The target is a polymerase nucleotidyl transferase domain-containing protein from Synechococcales, or possibly one domain of it: MPVRSLTQSVLRWPQPEPVLQEVRAWADEQRRLRPSLRRVGLFGSYGRGTASVGSDLDLLLIDEAADGPQHQRLCSWPLERLPLSCDALVLTPAELEQLFGGSSRMAQELKTDLLWLN

The starting design is a 76-residue minibinder: SVEEIAQALLEAFEYLFEIVKSLVEDPGADDADIVYYYYEALKVYRAAIKFYREYRDYEREKKIKKLWRELKEILQ

This is the structural model for those sequences.
């Protein structure tokens, strides 16, 4: 059975406004517990304010202590506690600065979509 | 049926777990692939936890929580 088909049969998609509230609470808690986490942002449909039922979260975590490849960075955050499925990107402040100083497609999309939660 | 869904969720998670483990152990694996399958495993984990709690499947809940911790240890 395909993973997407199975998970869709079990998960219900919440409304966007309660989702934003829960994500802010998650982010505030993570910043208290891990002071190296400087900022948390949303991009994609939630960042643009166009999220609807069925939209996933796209998170950006700015962590001074981040190191190594993304899979090592991601596993240390309790993403499973978020209210719906997410993709996350974990960058150091220097990596964010380098990304925004460039002209990549990702940089342009983030500059357009990014909504900082703090 | 409830039992069929409960078992399918666990088997899907175990399948994804083995893919992630295999990729982490492969020196040639691309980080993007590891991240992709980690997110697929996370989706199944969230669905499974919700389902097992709703139907009070305590044994499978305990098992998948243990596997989730093991997956995070592998990725560290």
């Amino acid at each position: 059975m395909p993973v997407r088909s199975l998970t869709q049969s079990v998960l219900r998609w919440p409304q966007p406004e309660p989702v934003l509230q829960e994500v802010r609470a998650w982010a505030d808690e993570q910043r208290r517990l891990r002071p190296s986490l400087r900022r948390v942002g949303l991009f994609g449909s939630y960042g643009r304010g166009t999220a609807s039922v069925g939209s996933d979260l796209d998170l950006l975590l700015i962590d001074e202590a981040a190191d190594g490849p993304q899979h090592q960075r991601l596993c240390s955050w309790p993403l499973e506690r978020l209210p719906l499925s997410c993709d996350a990107l974990v960058l150091t402040p220097a990596e964010l600065e380098q990304l925004f100083g460039g002209s990549s497609r990702m940089a342009q999309e983030l500059k357009t979509d990014l909504l900082w939660l703090n | 049926s409830v039992e069929e869904i409960a078992q399918a969720l666990l088997e899907a998670f175990e399948y994804l777990f083995e893919i992630v483990k295999s990729l982490v152990e492969d020196p040639g694996a691309d980080d993007a692939d590891i991240v992709y399958y980690y997110y697929e495993a996370l989706k199944v984990y969230r669905a499974a936890i919700k389902f097992y709690r709703e139907y009070r499947d305590y044994e499978r809940e305990k098992k998948i929580k243990k596997l989730w911790r093991e997956l995070k240890e592998i990725l560290q």

The site centres on target residues P69 to A88, including helical H71, L74, C75, L79 and E80. The binder meets these with its second and third helices, while its first and second helices touch a patch running from target V3 to L11. All structures and outcomes here are computed rather than measured. Every substitution is in the binder, and each variant is compared with the baseline, the best design so far.

Does V35L+Y45K improve binding, or is it a liability? Binder V35 rests against target Q70, H71 and L74, and binder Y45 against target E80.

It is predicted to be a severe liability. The variant cannot be placed reliably on the target, so its contacts are unknown. Crowding at position 35 or loss of the ring at 45 could be responsible.

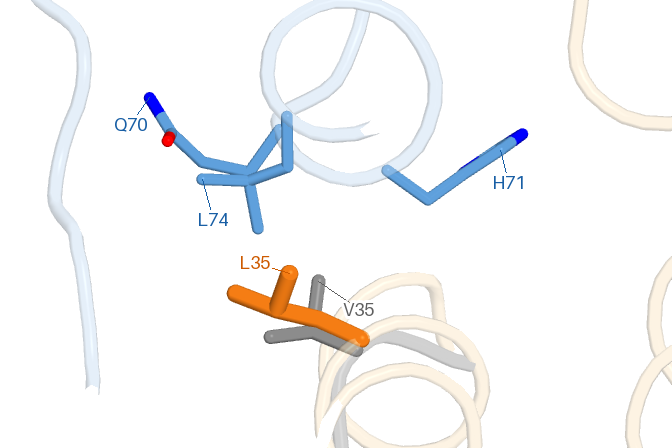
V35L is overlaid on the baseline pose beside target Q70, H71 and L74, with the old side chain gray, the new one orange and target residues blue. Only one of the repeated predictions is pictured each time, with dashes for its possible hydrogen bonds; some don't hold up in repeat predictions, and the text doesn't count them.

What does L42N do to affinity? Binder L42, in the second helix, touches target L79 and E80.

It sharply reduces predicted affinity. N42 reaches target E80 but not L79, binder Y39 loses target C86, and binder K43 comes near the like charge of target R4. A polar amide is probably a poor partner for the target's leucine.

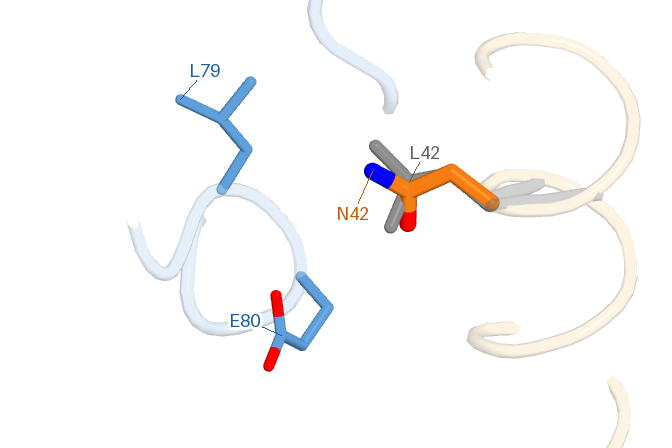
L42N is shown with target L79 and E80.

What should D31E mean for target engagement? Binder D31 touches target P69 and Q70, and hydrogen bonds to H71 and the backbone of Q70 and H71.

Engagement is predicted to stay about the same, and the baseline stands. E31 keeps those hydrogen bonds while leaning on target H71 in place of Q70, which suggests that either carboxylate can serve.

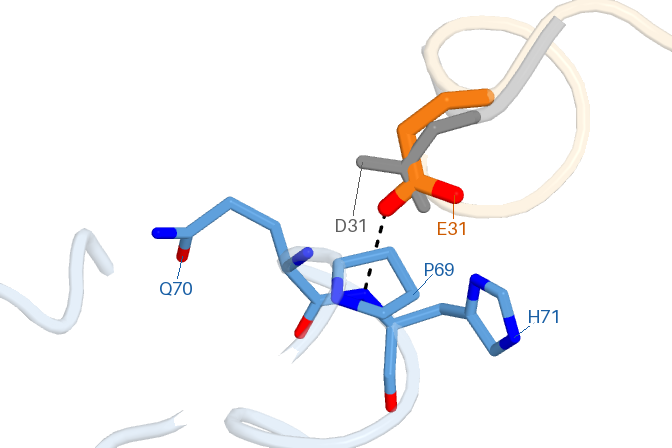
D31E is shown with target P69, Q70 and H71.

How would D31M+V44M change the interaction? Binder D31 hydrogen bonds to target Q70 and H71, while binder V44 touches target V3.

It would weaken the modelled interaction greatly, leaving no dependable pose. Methionine cannot reproduce the carboxylate's hydrogen bonding, a plausible cause, although V44M may contribute.

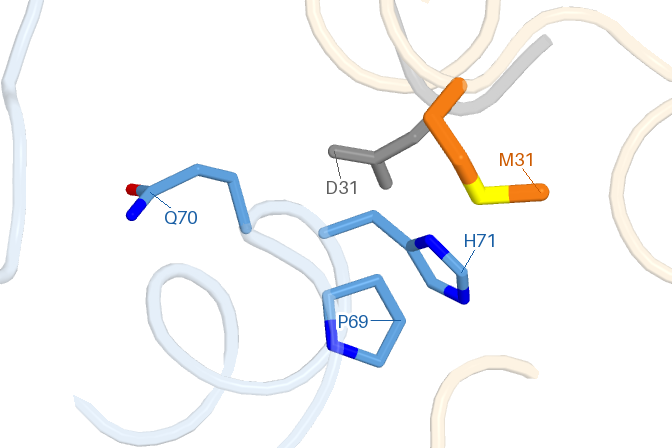
D31M is overlaid on the baseline pose beside target P69, Q70 and H71.

Should A8S be avoided? Binder A8, in the first helix, only grazes target L6.

Not necessarily; it is predicted to be neutral, though it is not carried forward. S8 sits more fully against target L6, but that small gain seems to count for little.

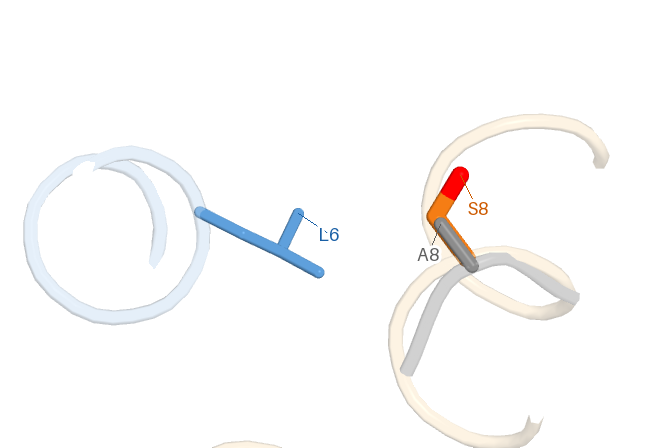
A8S is shown with target L6.

Does binding rise after Y38F+Y45F? Binder Y38 lies against target C75, and binder Y45 against target E80.

No, predicted binding falls steeply, and no reliable pose emerges. Both rings remain, so at least one hydroxyl appears to matter. The starting contacts do not explain why, since neither tyrosine shows a hydrogen bond to the target.

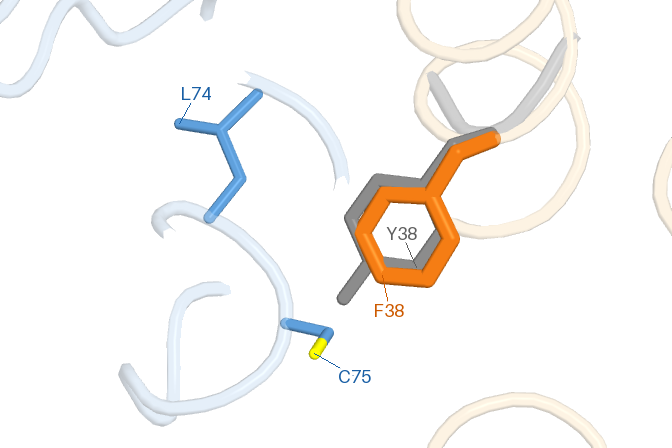
Y38F is overlaid on the baseline pose beside target L74 and C75.

Is Y38N+K72V an improvement or a liability? Binder Y38 and K72 both touch target C75, and the lysine forms a salt bridge with target E80.

It is a major predicted liability, with no trustworthy placement of the binder. The pair removes an aromatic surface and a complementary charge, and either loss could be costly.

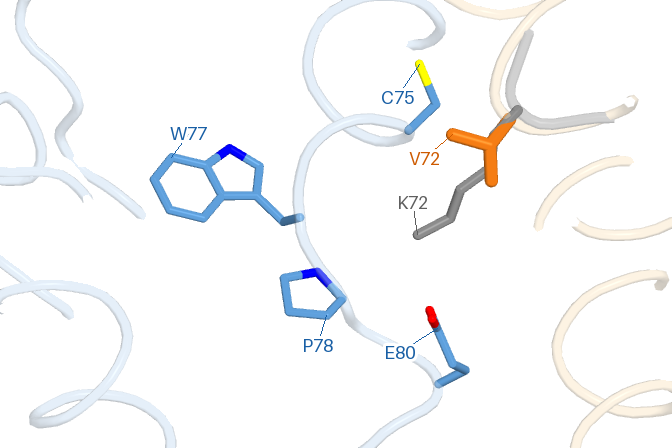
K72V is overlaid on the baseline pose beside target C75, W77, P78 and E80.

What happens to affinity with Y45E? The ring of binder Y45 lies beside target E80.

Predicted affinity drops. E45 still touches target E80, while binder L9 gains target V10 and binder R46 gains a hydrogen bond to target S85. These additions apparently cannot offset trading a broad ring for an acid next to another acid.

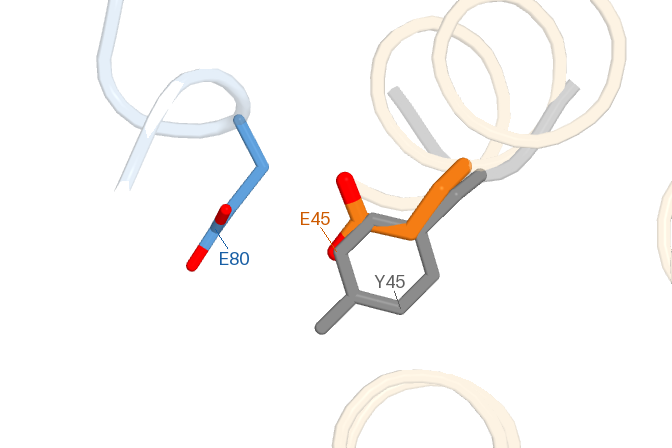
Y45E is shown with target E80.

What is the likely consequence of L16A for engagement? Binder L16, in the first helix, contacts target V3.

Essentially no change is predicted, so the baseline remains. A16 has no lasting target contact, and binder K72 gains a hydrogen bond to the backbone of target W77. The leucine's contact appears dispensable.

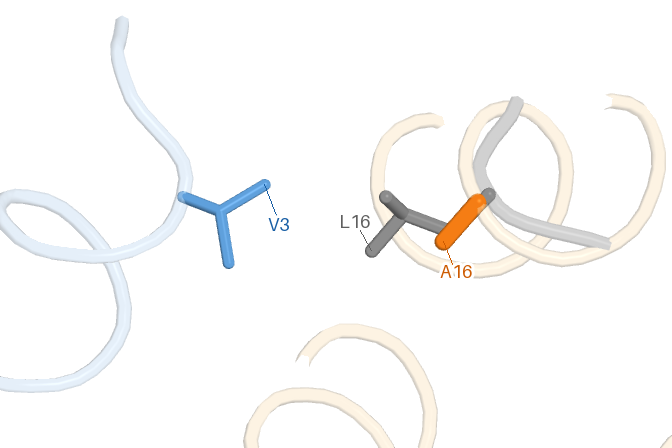
L16A is shown with target V3.

How would W68R alter the interaction? Binder W68, in the third helix, rests on target E80 and hydrogen bonds to it.

It is expected to weaken it severely, and no pose is convincing. Although arginine could in principle pair with glutamate, this position may need a nonpolar side chain, perhaps to support the binder's own helices.

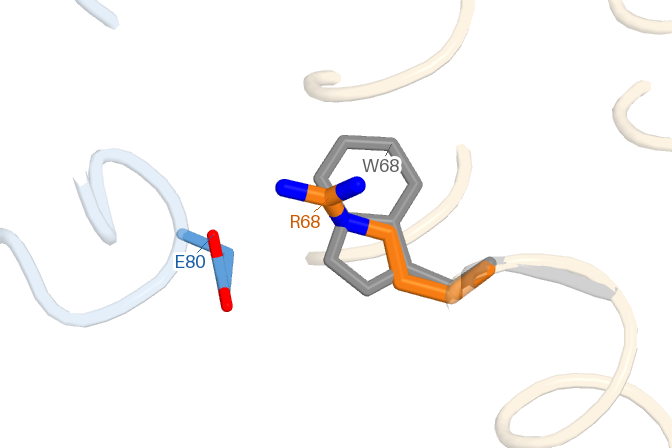
W68R is overlaid on the baseline pose beside target E80.

Should a designer avoid P27G+D31P? Binder P27 sits in a loop without a stable target contact, while binder D31 hydrogen bonds to target Q70 and H71.

Yes, computed binding drops a long way. G27 stays off the target, P31 merely brushes target H71, and binder Y39 loses target C86. The missing hydrogen bonds are a likely cause, though a looser loop could share the blame.

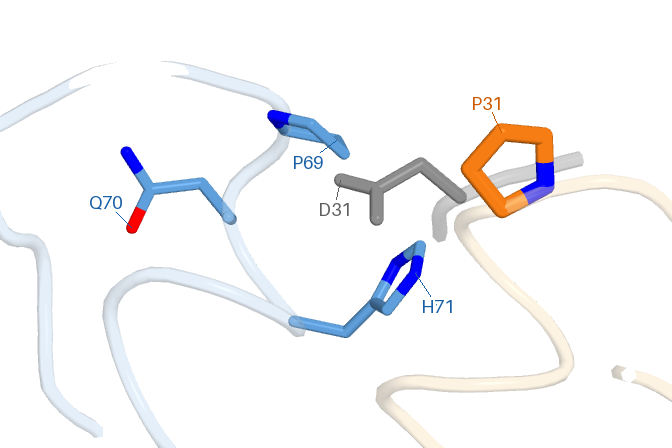
D31P is shown with target P69, Q70 and H71.

Does K72F raise binding? Binder K72 touches target C75 and pairs with the charge of target E80.

No, predicted binding falls sharply. F72 keeps the contact with target C75 but cannot form the salt bridge, and binder D31 no longer nestles against target Q70. The charge pair probably matters, which also fits the variant containing K72V.

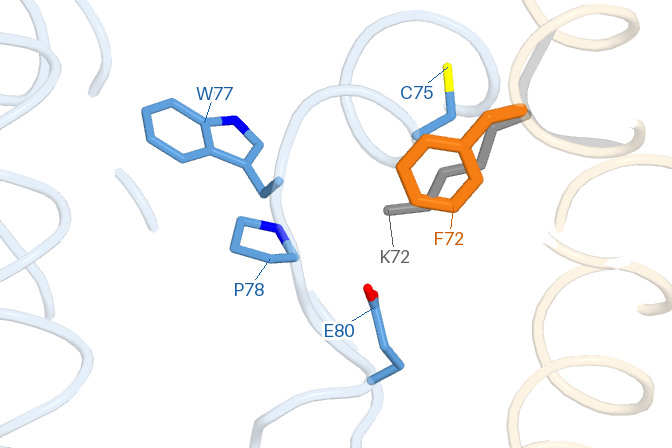
K72F is shown with target C75, W77, P78 and E80.

Does Y45G help binding or hinder it? Binder Y45 reaches from the second helix to target E80.

It is predicted to hinder it badly. G45 makes no lasting contact, binder L42 loses target E80, binder W68 loses its hydrogen bond there, and binder D31 loses its packing against target Q70. The tyrosine may organize its neighbours, and glycine may also destabilize the helix.

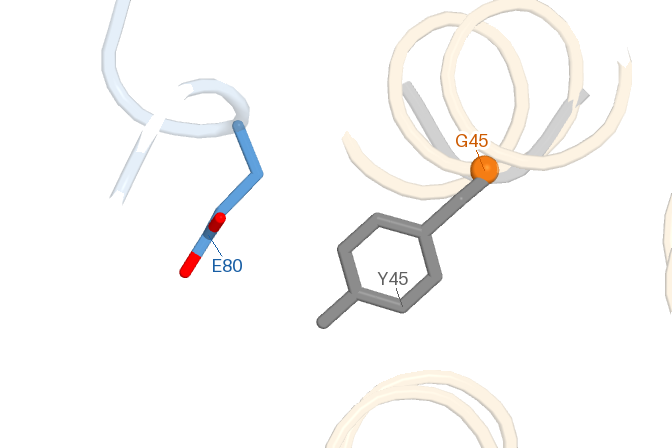
Y45G is shown with target E80.

What does L75Y do to affinity? Binder L75, near the end of the third helix, meets target H71 and C75.

It greatly lowers predicted affinity. Y75 keeps both partners and adds target Q72, so the contacts alone do not explain the result. The larger, more polar side chain may fit less comfortably.

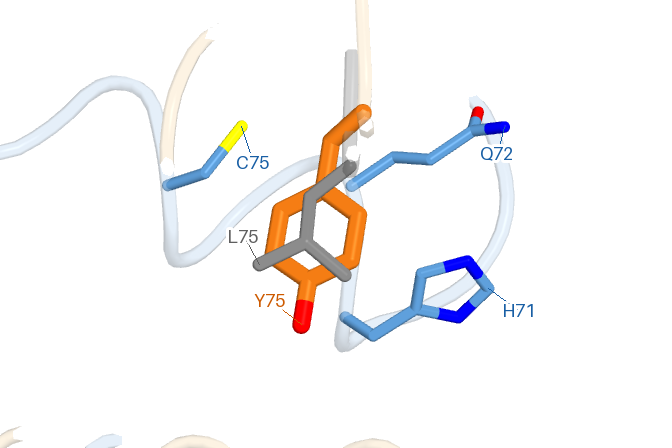
L75Y is shown with target H71, Q72 and C75.

What should R46M mean for engagement? Binder R46 lies against target E80 and L84, and hydrogen bonds to the backbone of target L82 and P83.

Stronger engagement is predicted, and this variant becomes the baseline. M46 gives up those hydrogen bonds but touches target E80, L84 and S85, while binder Y39 gains packing against target A88. A flexible nonpolar chain may suit this leucine-rich stretch better than a charge that must shed water.

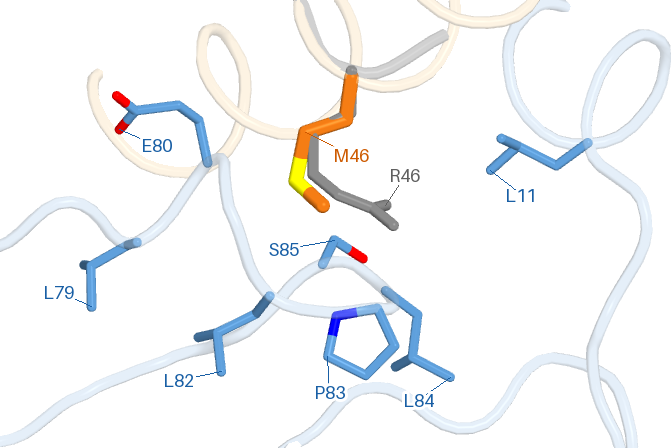
R46M is shown with target L11, L79, E80 and L82 through S85.

How would E73K change the interaction? Binder E73, in the third helix, has no persistent target contact.

It is predicted to leave it much the same, and is not kept. K73 also stays clear of the target. Binder L9 loses target L6, and binder L16 and V44 lose target V3, suggesting that this patch contributes little.

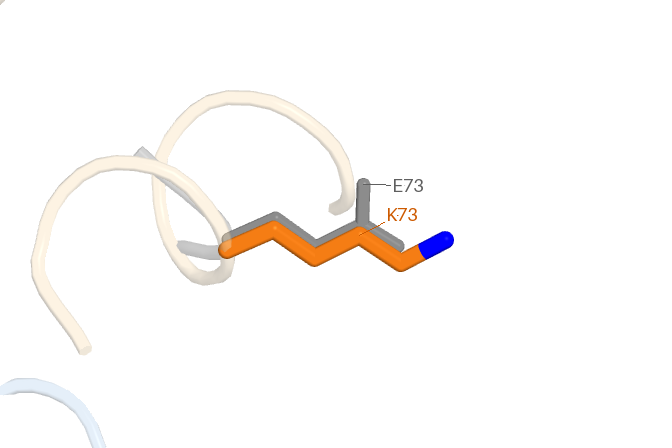
E73K is shown with no target residue near enough to draw.

Should Y15E+W68L be avoided? Binder Y15 has no regular partner on the target, while binder W68 touches and hydrogen bonds to target E80.

No, the pair boosts predicted binding, and both join R46M in the baseline. E15 stays off the target, and L68 touches target E80 without a hydrogen bond. Binder Y39 loses packing against target C86 and A88, and binder L42 loses target E80, so the contacts offer no clear reason. Leucine may preserve the nonpolar character that W68R removed, but neither substitution can be credited alone.

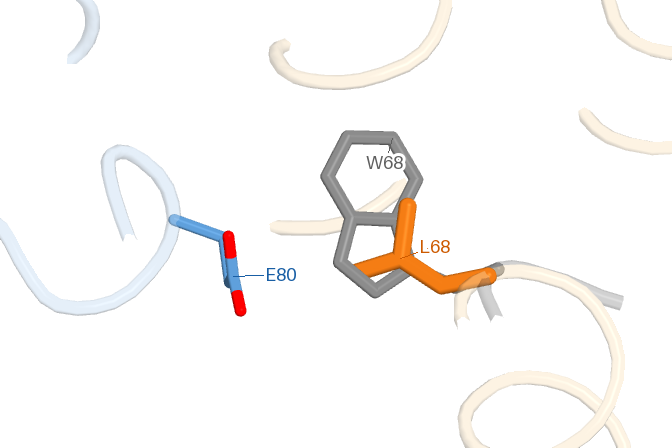
W68L is shown with target E80.

Does binding rise after E40F+A47Q? Binder E40 just skims target V3, and binder A47 touches target T7 and L11.

No, predicted binding stays flat, and the baseline is unchanged. Neither new residue holds a target contact, and binder L9, L16 and V44 lose target L6, V3 and T7, respectively. Again, this patch seems secondary.

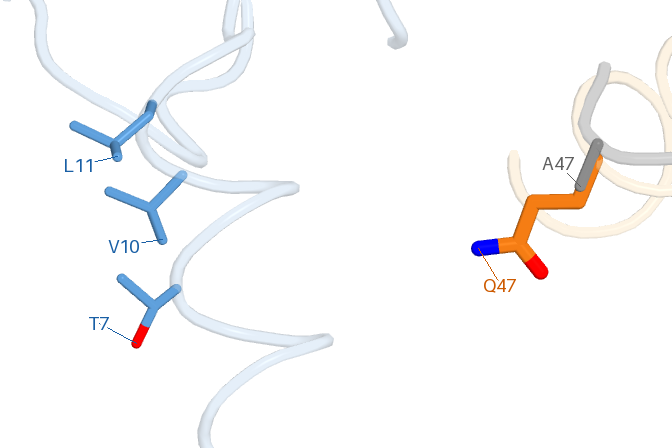
A47Q is shown with target T7, V10 and L11.

Does Y39L improve binding, or is it a liability? Binder Y39 touches target L74 and D87, and hydrogen bonds to the backbone of target A88.

It improves predicted binding and is carried forward. L39 retains only target D87, so the gain is not evident from its contacts. A smaller, helix-friendly side chain may settle more easily against the target's strand.

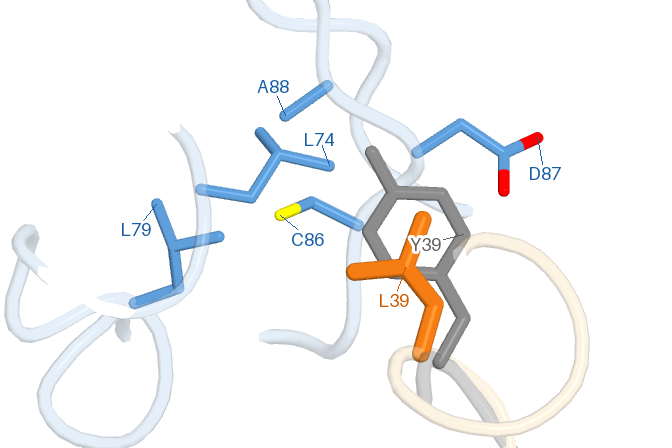
Y39L is shown with target L74, L79, C86, D87 and A88.

The best design overall carries Y15E+Y39L+R46M+W68L, has a confidently modelled interface, and is predicted to bind far better than the start: SVEEIAQALLEAFEELFEIVKSLVEDPGADDADIVYYYLEALKVYMAAIKFYREYRDYEREKKIKKLLRELKEILQ

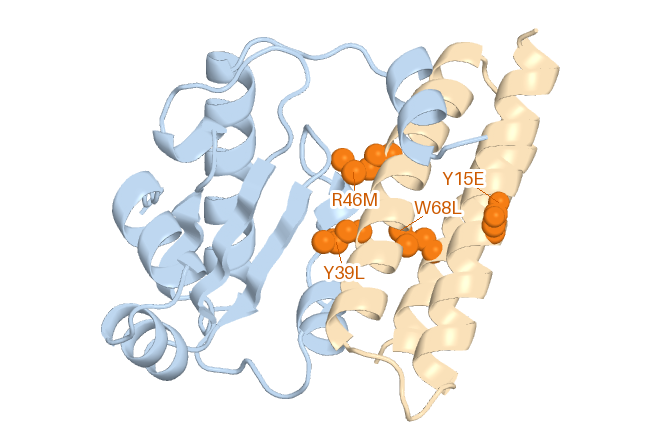
The whole final complex is shown with the target pale blue, the binder pale orange and the side chains that differ from the start as orange spheres.

What, then, does this target want from a binder? The predictions favor an interface carried by the second and third helices, facing target P69 to A88. On the binder, they favor aspartate or glutamate at 31 for target Q70 and H71, leucine at 42 for target L79, and leucine at 75 for target H71 and C75. Around target E80, they favor binder tyrosine at 45, lysine at 72 and methionine at 46. Leucine is preferred at binder position 39, and also at 68 when accompanied by E15. Binder V35 and Y38 seem worth keeping, though each was changed only alongside another residue.

The predictions argue against asparagine at binder position 42, glycine or glutamate at 45, arginine at 68, loss of the positive charge at 72, and tyrosine at 75. Removing the carboxylate at 31 also looks risky. Contacts with target V3 to L11 appear more forgiving, and throughout the site a suitable side chain seems to matter more than an extra contact.